Fitting a nanobody to a DUF402 domain-containing protein

A site that sets a cluster of carboxylates beside a hydrophobic patch poses two chemical problems. Nonpolar surfaces must be matched in shape, while charged groups need partners to replace the water they lose. The target here, a DUF402 domain-containing protein from Bacillota, presented such a site to a nanobody.

Target sequence: MKKRFANAVKEGINEYYIKRVEEKYFNGYICLVKMKNVKKPWIVKDDELEDCILDENYEWLEIYPDNEKYAITAMFDDNNNLIEWYFDMIKTNGVENGVPYIYDLYLDLVIKSNGKEVVLDEDELKEALNNRDISKDDFNMAYKTMKKIQDKYRNNLGELIELTNKLYKEL

Starting nanobody: QVQLVESGGGLVRTGGSLRLSCAASGSIFGDSRFKWYRQAPGLQREWIATIYSEDYARYASSVEGRFTGSRENEETVYLYLNNLEPEDTAVYYCEVRLKFSPVGYWGQGTQVTVSS

Co-folded model of the target and the binder:
């Protein structure tokens, strides 16, 4: 299982800012990444839609809550419009030399700005279990965490939008 | 978009070795990984390896210790098949999977035939 640090995604030269946030609504780390000198845009397809998630001056707000089993990447275009939230299911997180990191459990949930959900990489989580790279408890926790996120936001996207905007303003 | 070409398959005797390669062309963005699968006649496609980086790969138990993957760069991976047995006869497929996308890209496959 491999450690993944904040600001890990690079297509050009990233500007980034890391902050510890300690508030009643949130405790954890955030990392705002601004994409600069992008060589090629990143275009993601699902069944019906094509979304550009990374291009020049796009911003990714990475959110690392304390004591949670997920991390969030909120992706903004160059006009500050929200594109989507990408939730990583994780075993644990930490901080090293002021830089937050996660241990990824493979399973991911995308919530698009219109509220549509896409689940990614279930096969990799299954492969990791079968190969004994993760425990059965880790496997079950990943799905439990994803369900918790879905239950919280599926009919209350405004709460996720509000959290995202509050954290963005911390920078 | 992304096109993958597998190569290196062929006919080899039991106990032999082959090196498969998978080369991608087109727009591959970062944080990608390459997955190897095989499909023997009449069977379902079987995952055999995932290659994340120069230093990190995972293998199915069925090929543990015999198959080794390596990654040359963002577009090219290899799979070294050692101590081949007739049961390893299959079409071997490569898939590139992008981190933030539900869609992977597949090659056409390369035939490996292991004779007794």
């Amino acid at each position: 299982m491999k450690k993944r640090f904040a600001n890990a995604v690079k297509e050009g030269i990233n500007e980034y800012y890391i902050k510890r946030v300690e508030e009643k609504y949130f405790n954890g780390y955030i990392c705002l990444v601004k994409m600069k000198n992008v060589k090629k845009p990143w275009i993601v397809k699902d069944d019906e839609l094509e979304d550009c998630i990374l291009d020049e001056n796009y911003e990714w707000l990475e959110i690392y809550p304390d004591n949670e089993k997920y991390a969030i990447t909120a992706m903004f275009d160059d006009n500050n419009n929200l594109i989507e939230w990408y939730f990583d299911m994780i075993k644990t997180n930490g901080v090293e030399n002021g830089v937050p990191y996660i241990y990824d459990l493979y399973l991911d949930l995308v919530i698009k700005s219109n509220g549509k959900e896409v689940v990614l990489d279930e096969d990799e989580l299954k492969e990791a279990l079968n190969n004994r790279d993760i425990s059965k408890d880790d496997f079950n926790m990943a799905y439990k965490t994803m369900k918790k996120i879905q239950d919280k936001y599926r009919n209350n996207l405004g709460e996720l939008i509000e959290l995202t905007n509050k954290l963005y303003k911390e920078l | 978009q992304v096109q993958l070409v597998e190569s290196g398959g062929g006919l080899v005797r039991t106990g032999g070795s082959l090196r498969l390669s998978c080369a991608a062309s087109g727009s591959i963005f970062g944080d990608s990984r390459f997955k190897w699968y095989r499909q023997a006649p009449g069977l379902q496609r079987e995952w055999i390896a995932t290659i994340y980086s120069e230093d990190y790969a995972r293998y199915a138990s069925s090929v543990e210790g015999r198959f080794t993957g390596s990654r040359e760069n963002e577009e090219t991976v290899y799979l070294y098949l050692n101590n081949l047995e007739p049961e390893d006869t299959a079409v071997y497929y490569c898939e590139v999977r992008l981190k933030f996308s539900p869609v992977g890209y597949w090659g056409q496959g390369t035939q490996v035939t292991v004779s007794s």

Residues were numbered sequentially along each chain, not by an antibody scheme. All structures and effects on binding were computational judgments of a predicted interface, and none was measured. Each design was made from the best one so far, called the parent, and compared with it.

1. As a result of changing glycine 30 to tyrosine, tyrosine 56 to lysine and serine 101 to tyrosine, predicted affinity fell sharply. The original residues had only grazed the target, and the variant could not be placed reliably. The new rings may have crowded the interface, but the contacts did not identify a cause.

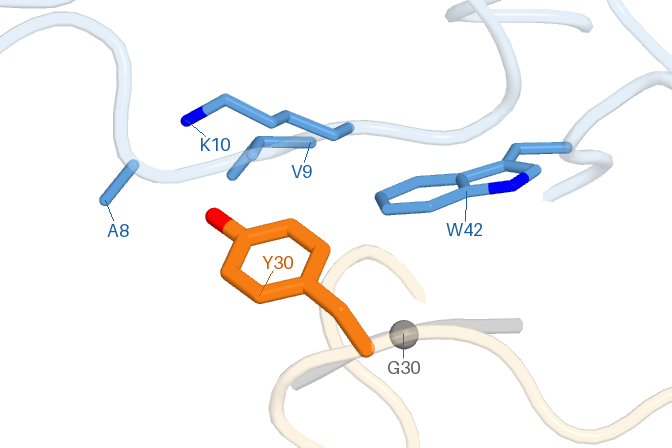
Glycine 30 to tyrosine is overlaid on the parent's pose near target Val9, Lys10 and Trp42, with the old residue gray, the new orange and the target blue. Each close-up shows one of several predicted models, with close polar atoms joined by dashes; the discussion ignores those that don't recur across predictions.

2. With lysine 35 to histidine and phenylalanine 100 to leucine installed, the nanobody was predicted to be a far inferior binder. Lys35 had formed salt bridges with target Asp123, Glu124 and Glu127, while Phe100 had nestled among target Val9, Trp42, Ile53, Trp60, Met75 and Tyr86. No dependable complex emerged, plausibly because a mostly neutral histidine and a smaller leucine weakened both parts of the interface.

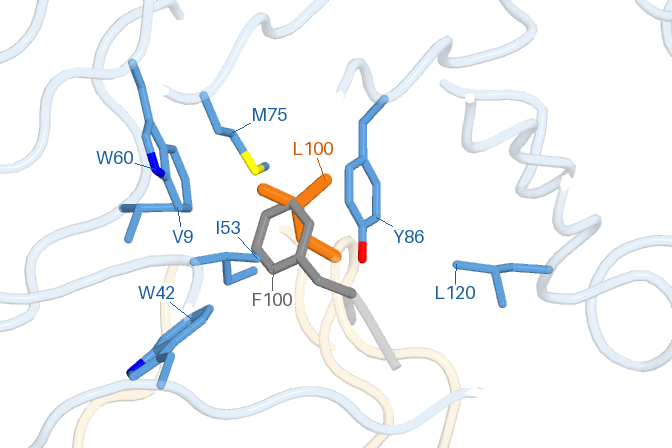
Phenylalanine 100 to leucine is shown among target Val9, Trp42, Trp60 and Tyr86.

3. Changing serine 53 to glutamate and phenylalanine 100 to leucine seemed to hurt modelled binding badly. Binder position 53 made no lasting contact in either form. Leu100 stayed in the hydrophobic pocket but no longer reached target Val9 or Met75. This suggested incomplete filling, although adding negative charge against an acidic target may also have mattered.

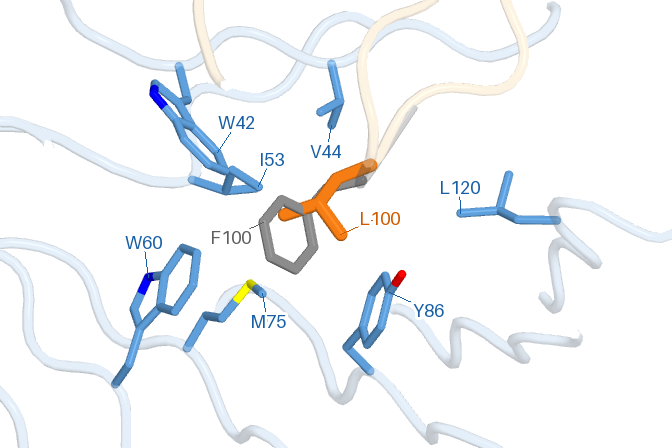
Phenylalanine 100 to leucine is shown with target Trp42, Ile53, Met75 and Tyr86.

4. The computed effect of tyrosine 52 to glycine and tyrosine 59 to leucine was to lower affinity greatly. Tyr52 had brushed target Tyr106 and Glu124, and Tyr59 had hydrogen-bonded through its backbone to target Asn131. These modest contacts did not explain why the variant lacked a clear binding position. The rings may have supported the shape of CDR2.

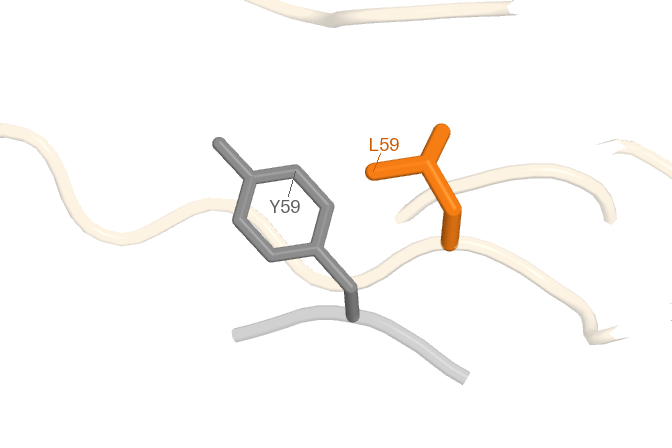
Tyrosine 59 to leucine is shown with no target residue near enough to draw.

5. As a result of changing arginine 58 to lysine and tyrosine 59 to histidine, expected affinity dropped steeply. Arg58 had paired with target Glu127 and Asp133, beside the backbone bond from Tyr59, and the new contacts could not be assigned. Lysine kept the charge but lacked arginine's broad guanidinium group. Either that difference or the loss of the tyrosine could have been responsible.

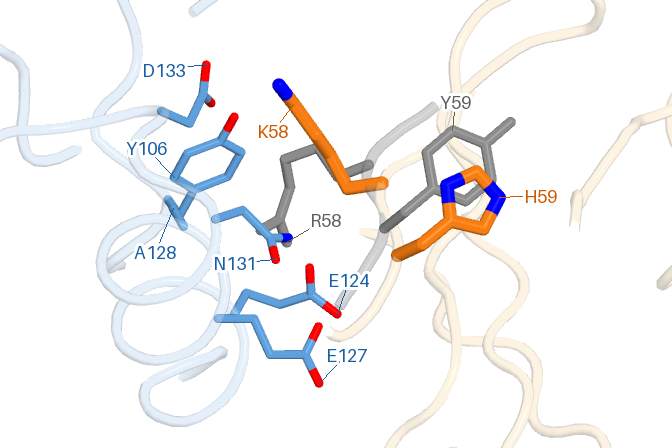
Arginine 58 to lysine and tyrosine 59 to histidine are shown near target Glu127, Asn131 and Asp133.

6. With phenylalanine 29 to tyrosine, threonine 50 to histidine and phenylalanine 100 to leucine installed, the design was computed to be a much poorer binder. Phe29 had rested on target Trp42, and Thr50 had skimmed target Glu124 and Glu127. The variant's placement was uncertain. Leu100 had again accompanied a large loss, which cast suspicion on it without isolating it.

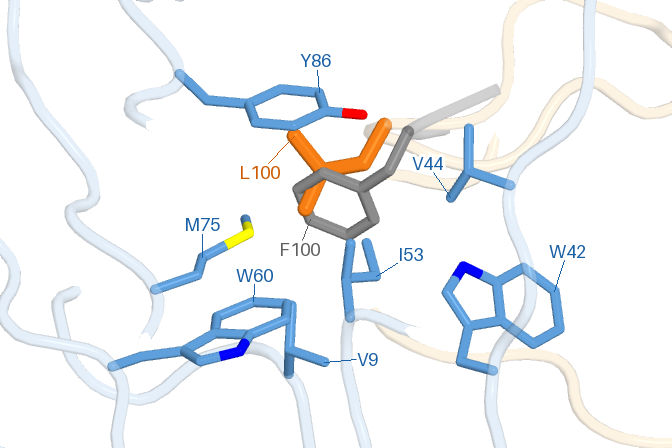
Phenylalanine 100 to leucine is shown beside target Val9, Trp42, Val44 and Met75.

7. Changing phenylalanine 29 to tyrosine and phenylalanine 100 to tyrosine seemed to help predicted binding, and this design became the parent. Tyr29 still lay on target Trp42, and Tyr100 kept the pocket contacts except target Val9. Binder Asp31 also settled against Trp42, although binder Lys99 lost its salt bridge to target Asp88 and binder Glu74 approached the like-charged target Glu11. Tyrosine preserved aromatic packing, but these mixed changes did not clearly explain the gain.

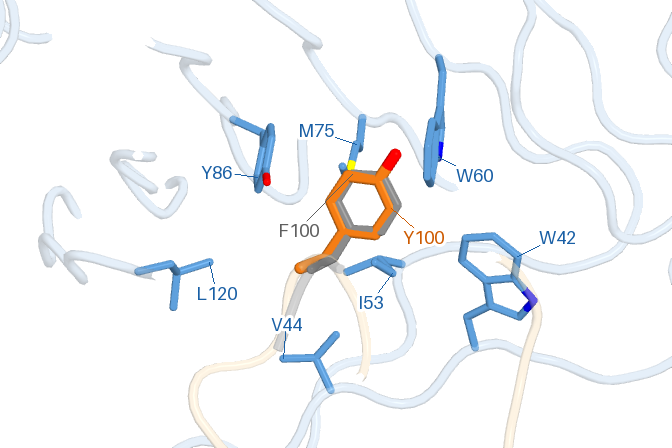
Phenylalanine 100 to tyrosine is shown among target Trp42, Ile53, Trp60 and Tyr86.

8. The effect of arginine 97 to asparagine, tyrosine 100 to isoleucine and serine 101 to lysine was to lower modelled affinity severely. Arg97 had bridged to target Asp121 and Asp123, Tyr100 had occupied the pocket, and Ser101 had made only glancing contact. No credible arrangement remained, perhaps because a charge partner and an aromatic anchor had been removed together.

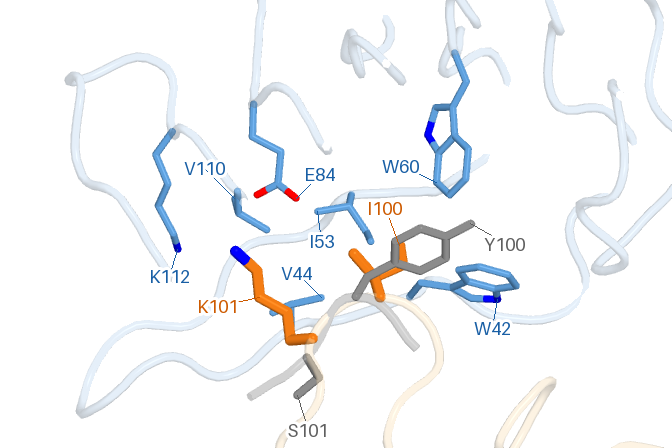
Tyrosine 100 to isoleucine and serine 101 to lysine are overlaid on the parent's pose near target Trp42, Val44 and Trp60.

9. As a result of changing aspartate 31 to leucine and arginine 58 to histidine, computed affinity decreased greatly. Asp31 had leaned on target Trp42, whereas Leu31 found no stable partner. His58 lay against target Ala128 and Asn131 instead of Tyr106, and a hydrogen bond replaced the salt bridge to target Asp133. Binder Lys35 also lost its bridge to target Glu124, so weaker charge pairing was a plausible cause.

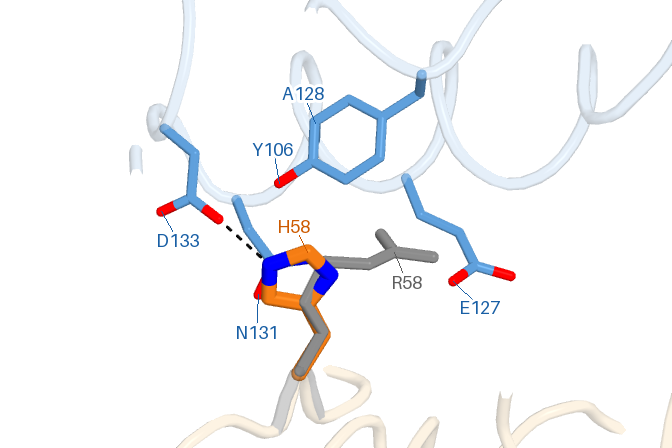
Arginine 58 to histidine is shown near target Tyr106, Asn131 and Asp133, with the parent overlaid on the new pose.

10. With alanine 57 to isoleucine and tyrosine 100 to phenylalanine installed, the nanobody was predicted to be a roughly equivalent binder, and the parent was kept. Neither residue at binder position 57 engaged the target consistently. Phe100 occupied the same pocket and regained target Val9. The hydroxyl of Tyr100 therefore appeared dispensable, unless Ile57 had masked its loss.

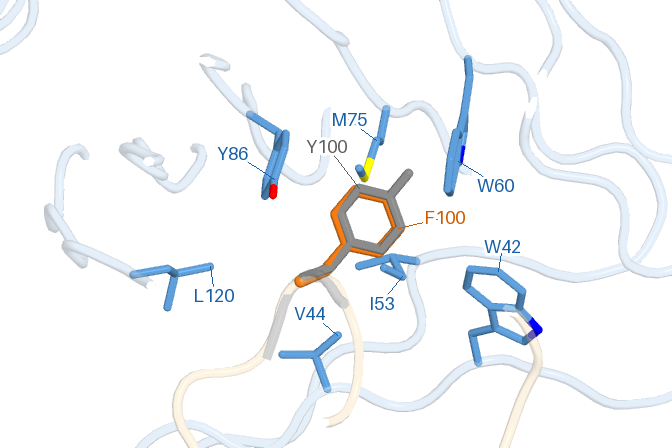
Tyrosine 100 to phenylalanine is shown among target Trp42, Trp60, Met75 and Tyr86.

11. Changing glycine 30 to serine, aspartate 31 to leucine and proline 102 to alanine seemed to improve computed binding, and all three were carried forward. Ser30 kept glycine's backbone bond to target Glu11, packed against target Val9, and added hydrogen bonds to Glu11 and the backbone of target Lys10. Leu31 met target Arg4 and Val9 in place of Trp42. Binder Tyr29 now also reached target Glu11 and Lys40 and bonded to the backbone of target Pro41. This closer CDR1 fit probably outweighed losing proline's packing against target Asp46, Val118 and Leu120.

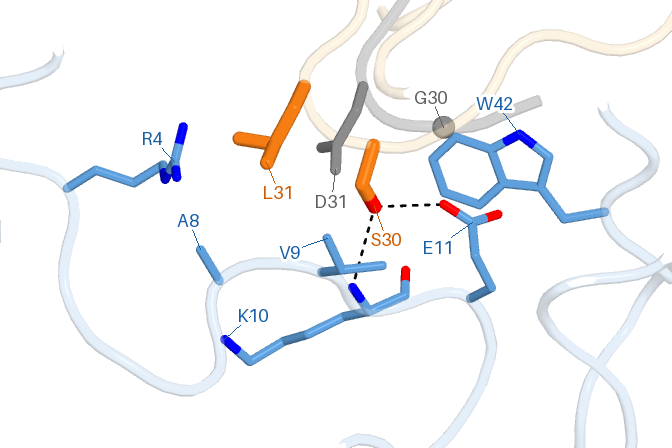
Glycine 30 to serine and aspartate 31 to leucine are shown beside target Arg4, Val9, Lys10 and Glu11.

12. The predicted effect of tyrosine 29 to valine and lysine 99 to tryptophan was to lower affinity sharply. Val29 kept none of tyrosine's contacts. Lys99 had lain against target Trp42 and Tyr86 and paired with target Asp88 and Asp104, whereas Trp99 merely grazed target Val44. Lysine's slender chain and charged tip probably suited this mixed environment better than a bulky, neutral ring.

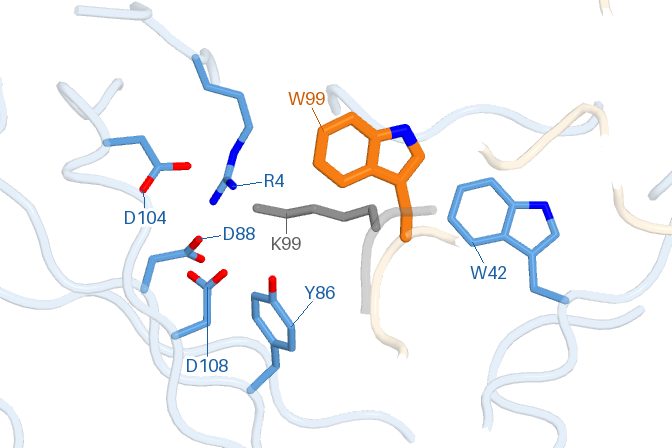
Lysine 99 to tryptophan is shown with target Trp42, Tyr86, Asp88 and Asp104.

13. As a result of changing tyrosine 29 to tryptophan, serine 30 to tyrosine and tyrosine 56 to tryptophan, modelled affinity fell far below the parent's. Trp29 shifted onto target Trp42, Ile43 and Val44, and Tyr30 lay on target Ala8 and Val9, but both positions lost their hydrogen bonds. Trp56 kept target Lys2 but lost Met1. The larger rings may have displaced the loops, since binder Lys99 also lost its packing.

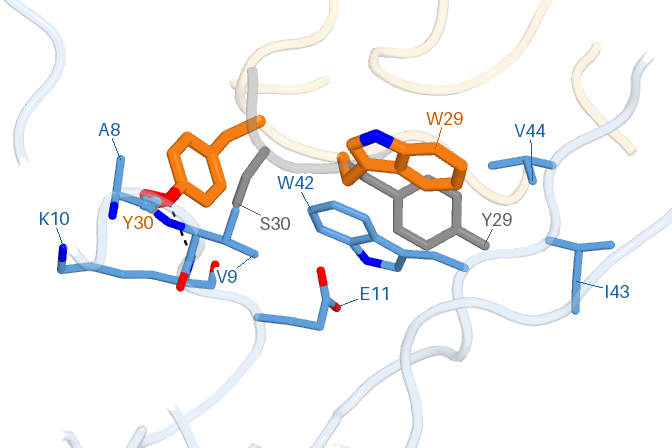
Tyrosine 29 to tryptophan and serine 30 to tyrosine are shown near target Ala8, Val9, Trp42 and Ile43.

14. With serine 30 to proline and arginine 58 to tyrosine installed, the design was expected to bind about as well as the parent, which was retained. Pro30 touched target Trp42 but lacked serine's hydrogen bonds, and binder Tyr29 lost its newer contacts. Tyr58 gave up the salt bridge, yet hydrogen-bonded to target Tyr106, Asp133 and the Met1 backbone, and spread across target Glu127, Ala128 and Asn131. Gains around CDR2 apparently offset losses in CDR1.

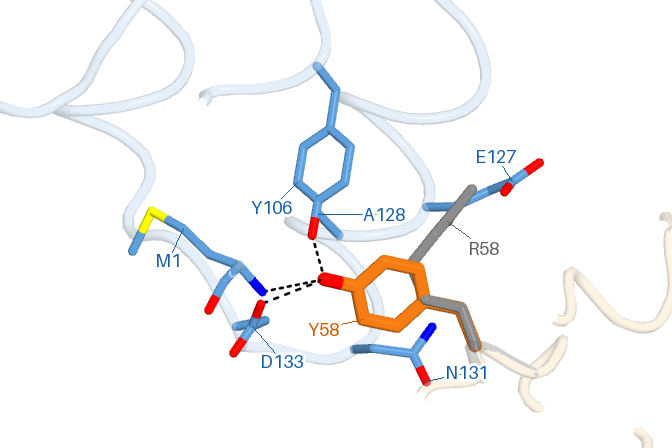
Arginine 58 to tyrosine is shown near target Met1, Tyr106 and Asp133, with the parent overlaid on the new pose.

15. Changing leucine 31 to asparagine, tyrosine 56 to arginine and arginine 97 to leucine seemed to hurt predicted binding severely. Asn31 left target Arg4 and Val9 and only brushed Trp42. Neither Arg56 nor Leu97 held a contact, so packing against target Met1 and Lys2 disappeared along with Arg97's salt bridges. New bridges elsewhere, including binder Arg33 to target Asp123, apparently did not compensate.

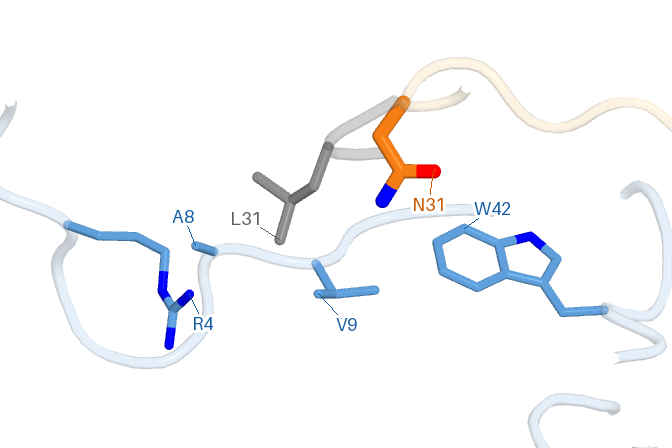
Leucine 31 to asparagine is shown beside target Arg4, Val9 and Trp42.

16. The effect of tyrosine 29 to leucine, serine 30 to arginine and lysine 99 to arginine was to lower computed affinity greatly. All three original residues had combined packing with hydrogen bonding, and the variant gave no trustworthy complex. Leucine lacked the ring and hydroxyl, and arginine may have been too large at either position, even though it conserved the charge at 99.

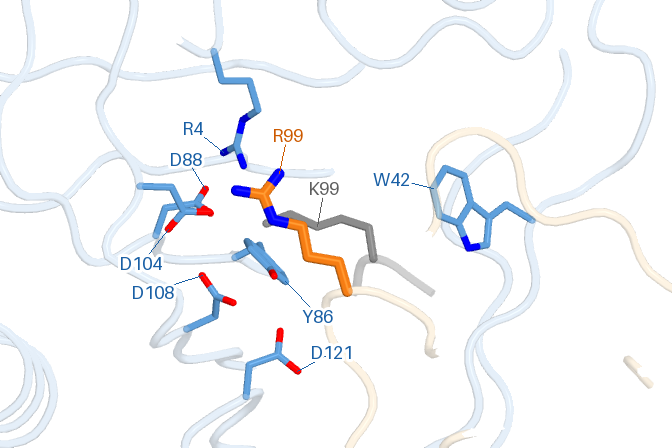
Lysine 99 to arginine is overlaid on the parent's pose near target Arg4, Tyr86, Asp88 and Asp104.

17. As a result of changing serine 30 to histidine, aspartate 55 to histidine and arginine 97 to isoleucine, predicted affinity dropped steeply. Ser30 had bonded to target Lys10 and Glu11, Asp55 had paired with target Lys2, and Arg97 with target Asp121 and Asp123. The variant's position remained unresolved, plausibly because each CDR had lost a polar attachment.

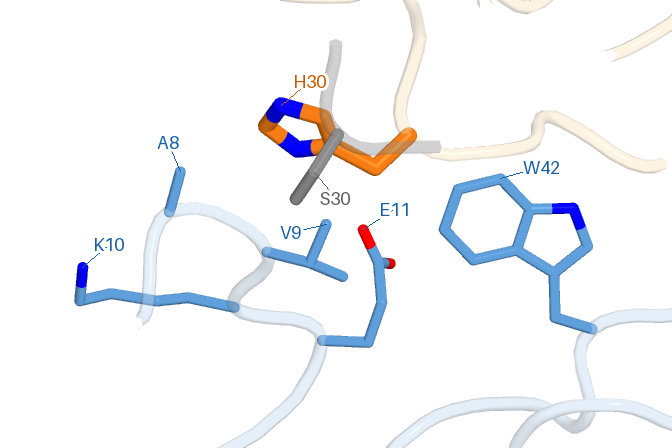
Serine 30 to histidine is overlaid on the parent's pose near target Val9, Lys10 and Glu11.

Design 11 was the best overall, with a confidently modelled interface and far better predicted binding than the starting nanobody. It carried phenylalanine 29 to tyrosine, glycine 30 to serine, aspartate 31 to leucine, phenylalanine 100 to tyrosine and proline 102 to alanine.

Final nanobody: QVQLVESGGGLVRTGGSLRLSCAASGSIYSLSRFKWYRQAPGLQREWIATIYSEDYARYASSVEGRFTGSRENEETVYLYLNNLEPEDTAVYYCEVRLKYSAVGYWGQGTQVTVSS

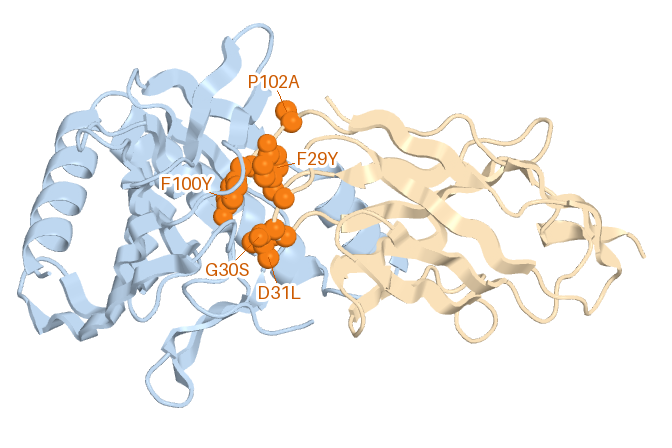
The final complex is shown with the target pale blue, the binder pale orange and the substituted side chains as orange spheres.

Because substitutions always came in groups, preferences at single positions remained inferences. The predictions favored tyrosine or phenylalanine at binder position 100, in the pocket lined by target Trp42, Trp60 and Tyr86. In CDR1 they favored Tyr29 against target Trp42 and a small hydrogen-bonding residue at 30, while Leu31 found partners only in some backgrounds. Facing the target's carboxylates, they favored keeping binder Arg33, Lys35, Arg97 and Lys99, although Arg33 was never varied. Binder position 58 accommodated arginine or, in one combination, a broadly packed tyrosine. The predictions disfavored designs that put aliphatic side chains at 29 or 100, placed bulky ones at 30, or removed the positive charge at 35, 97 or 99.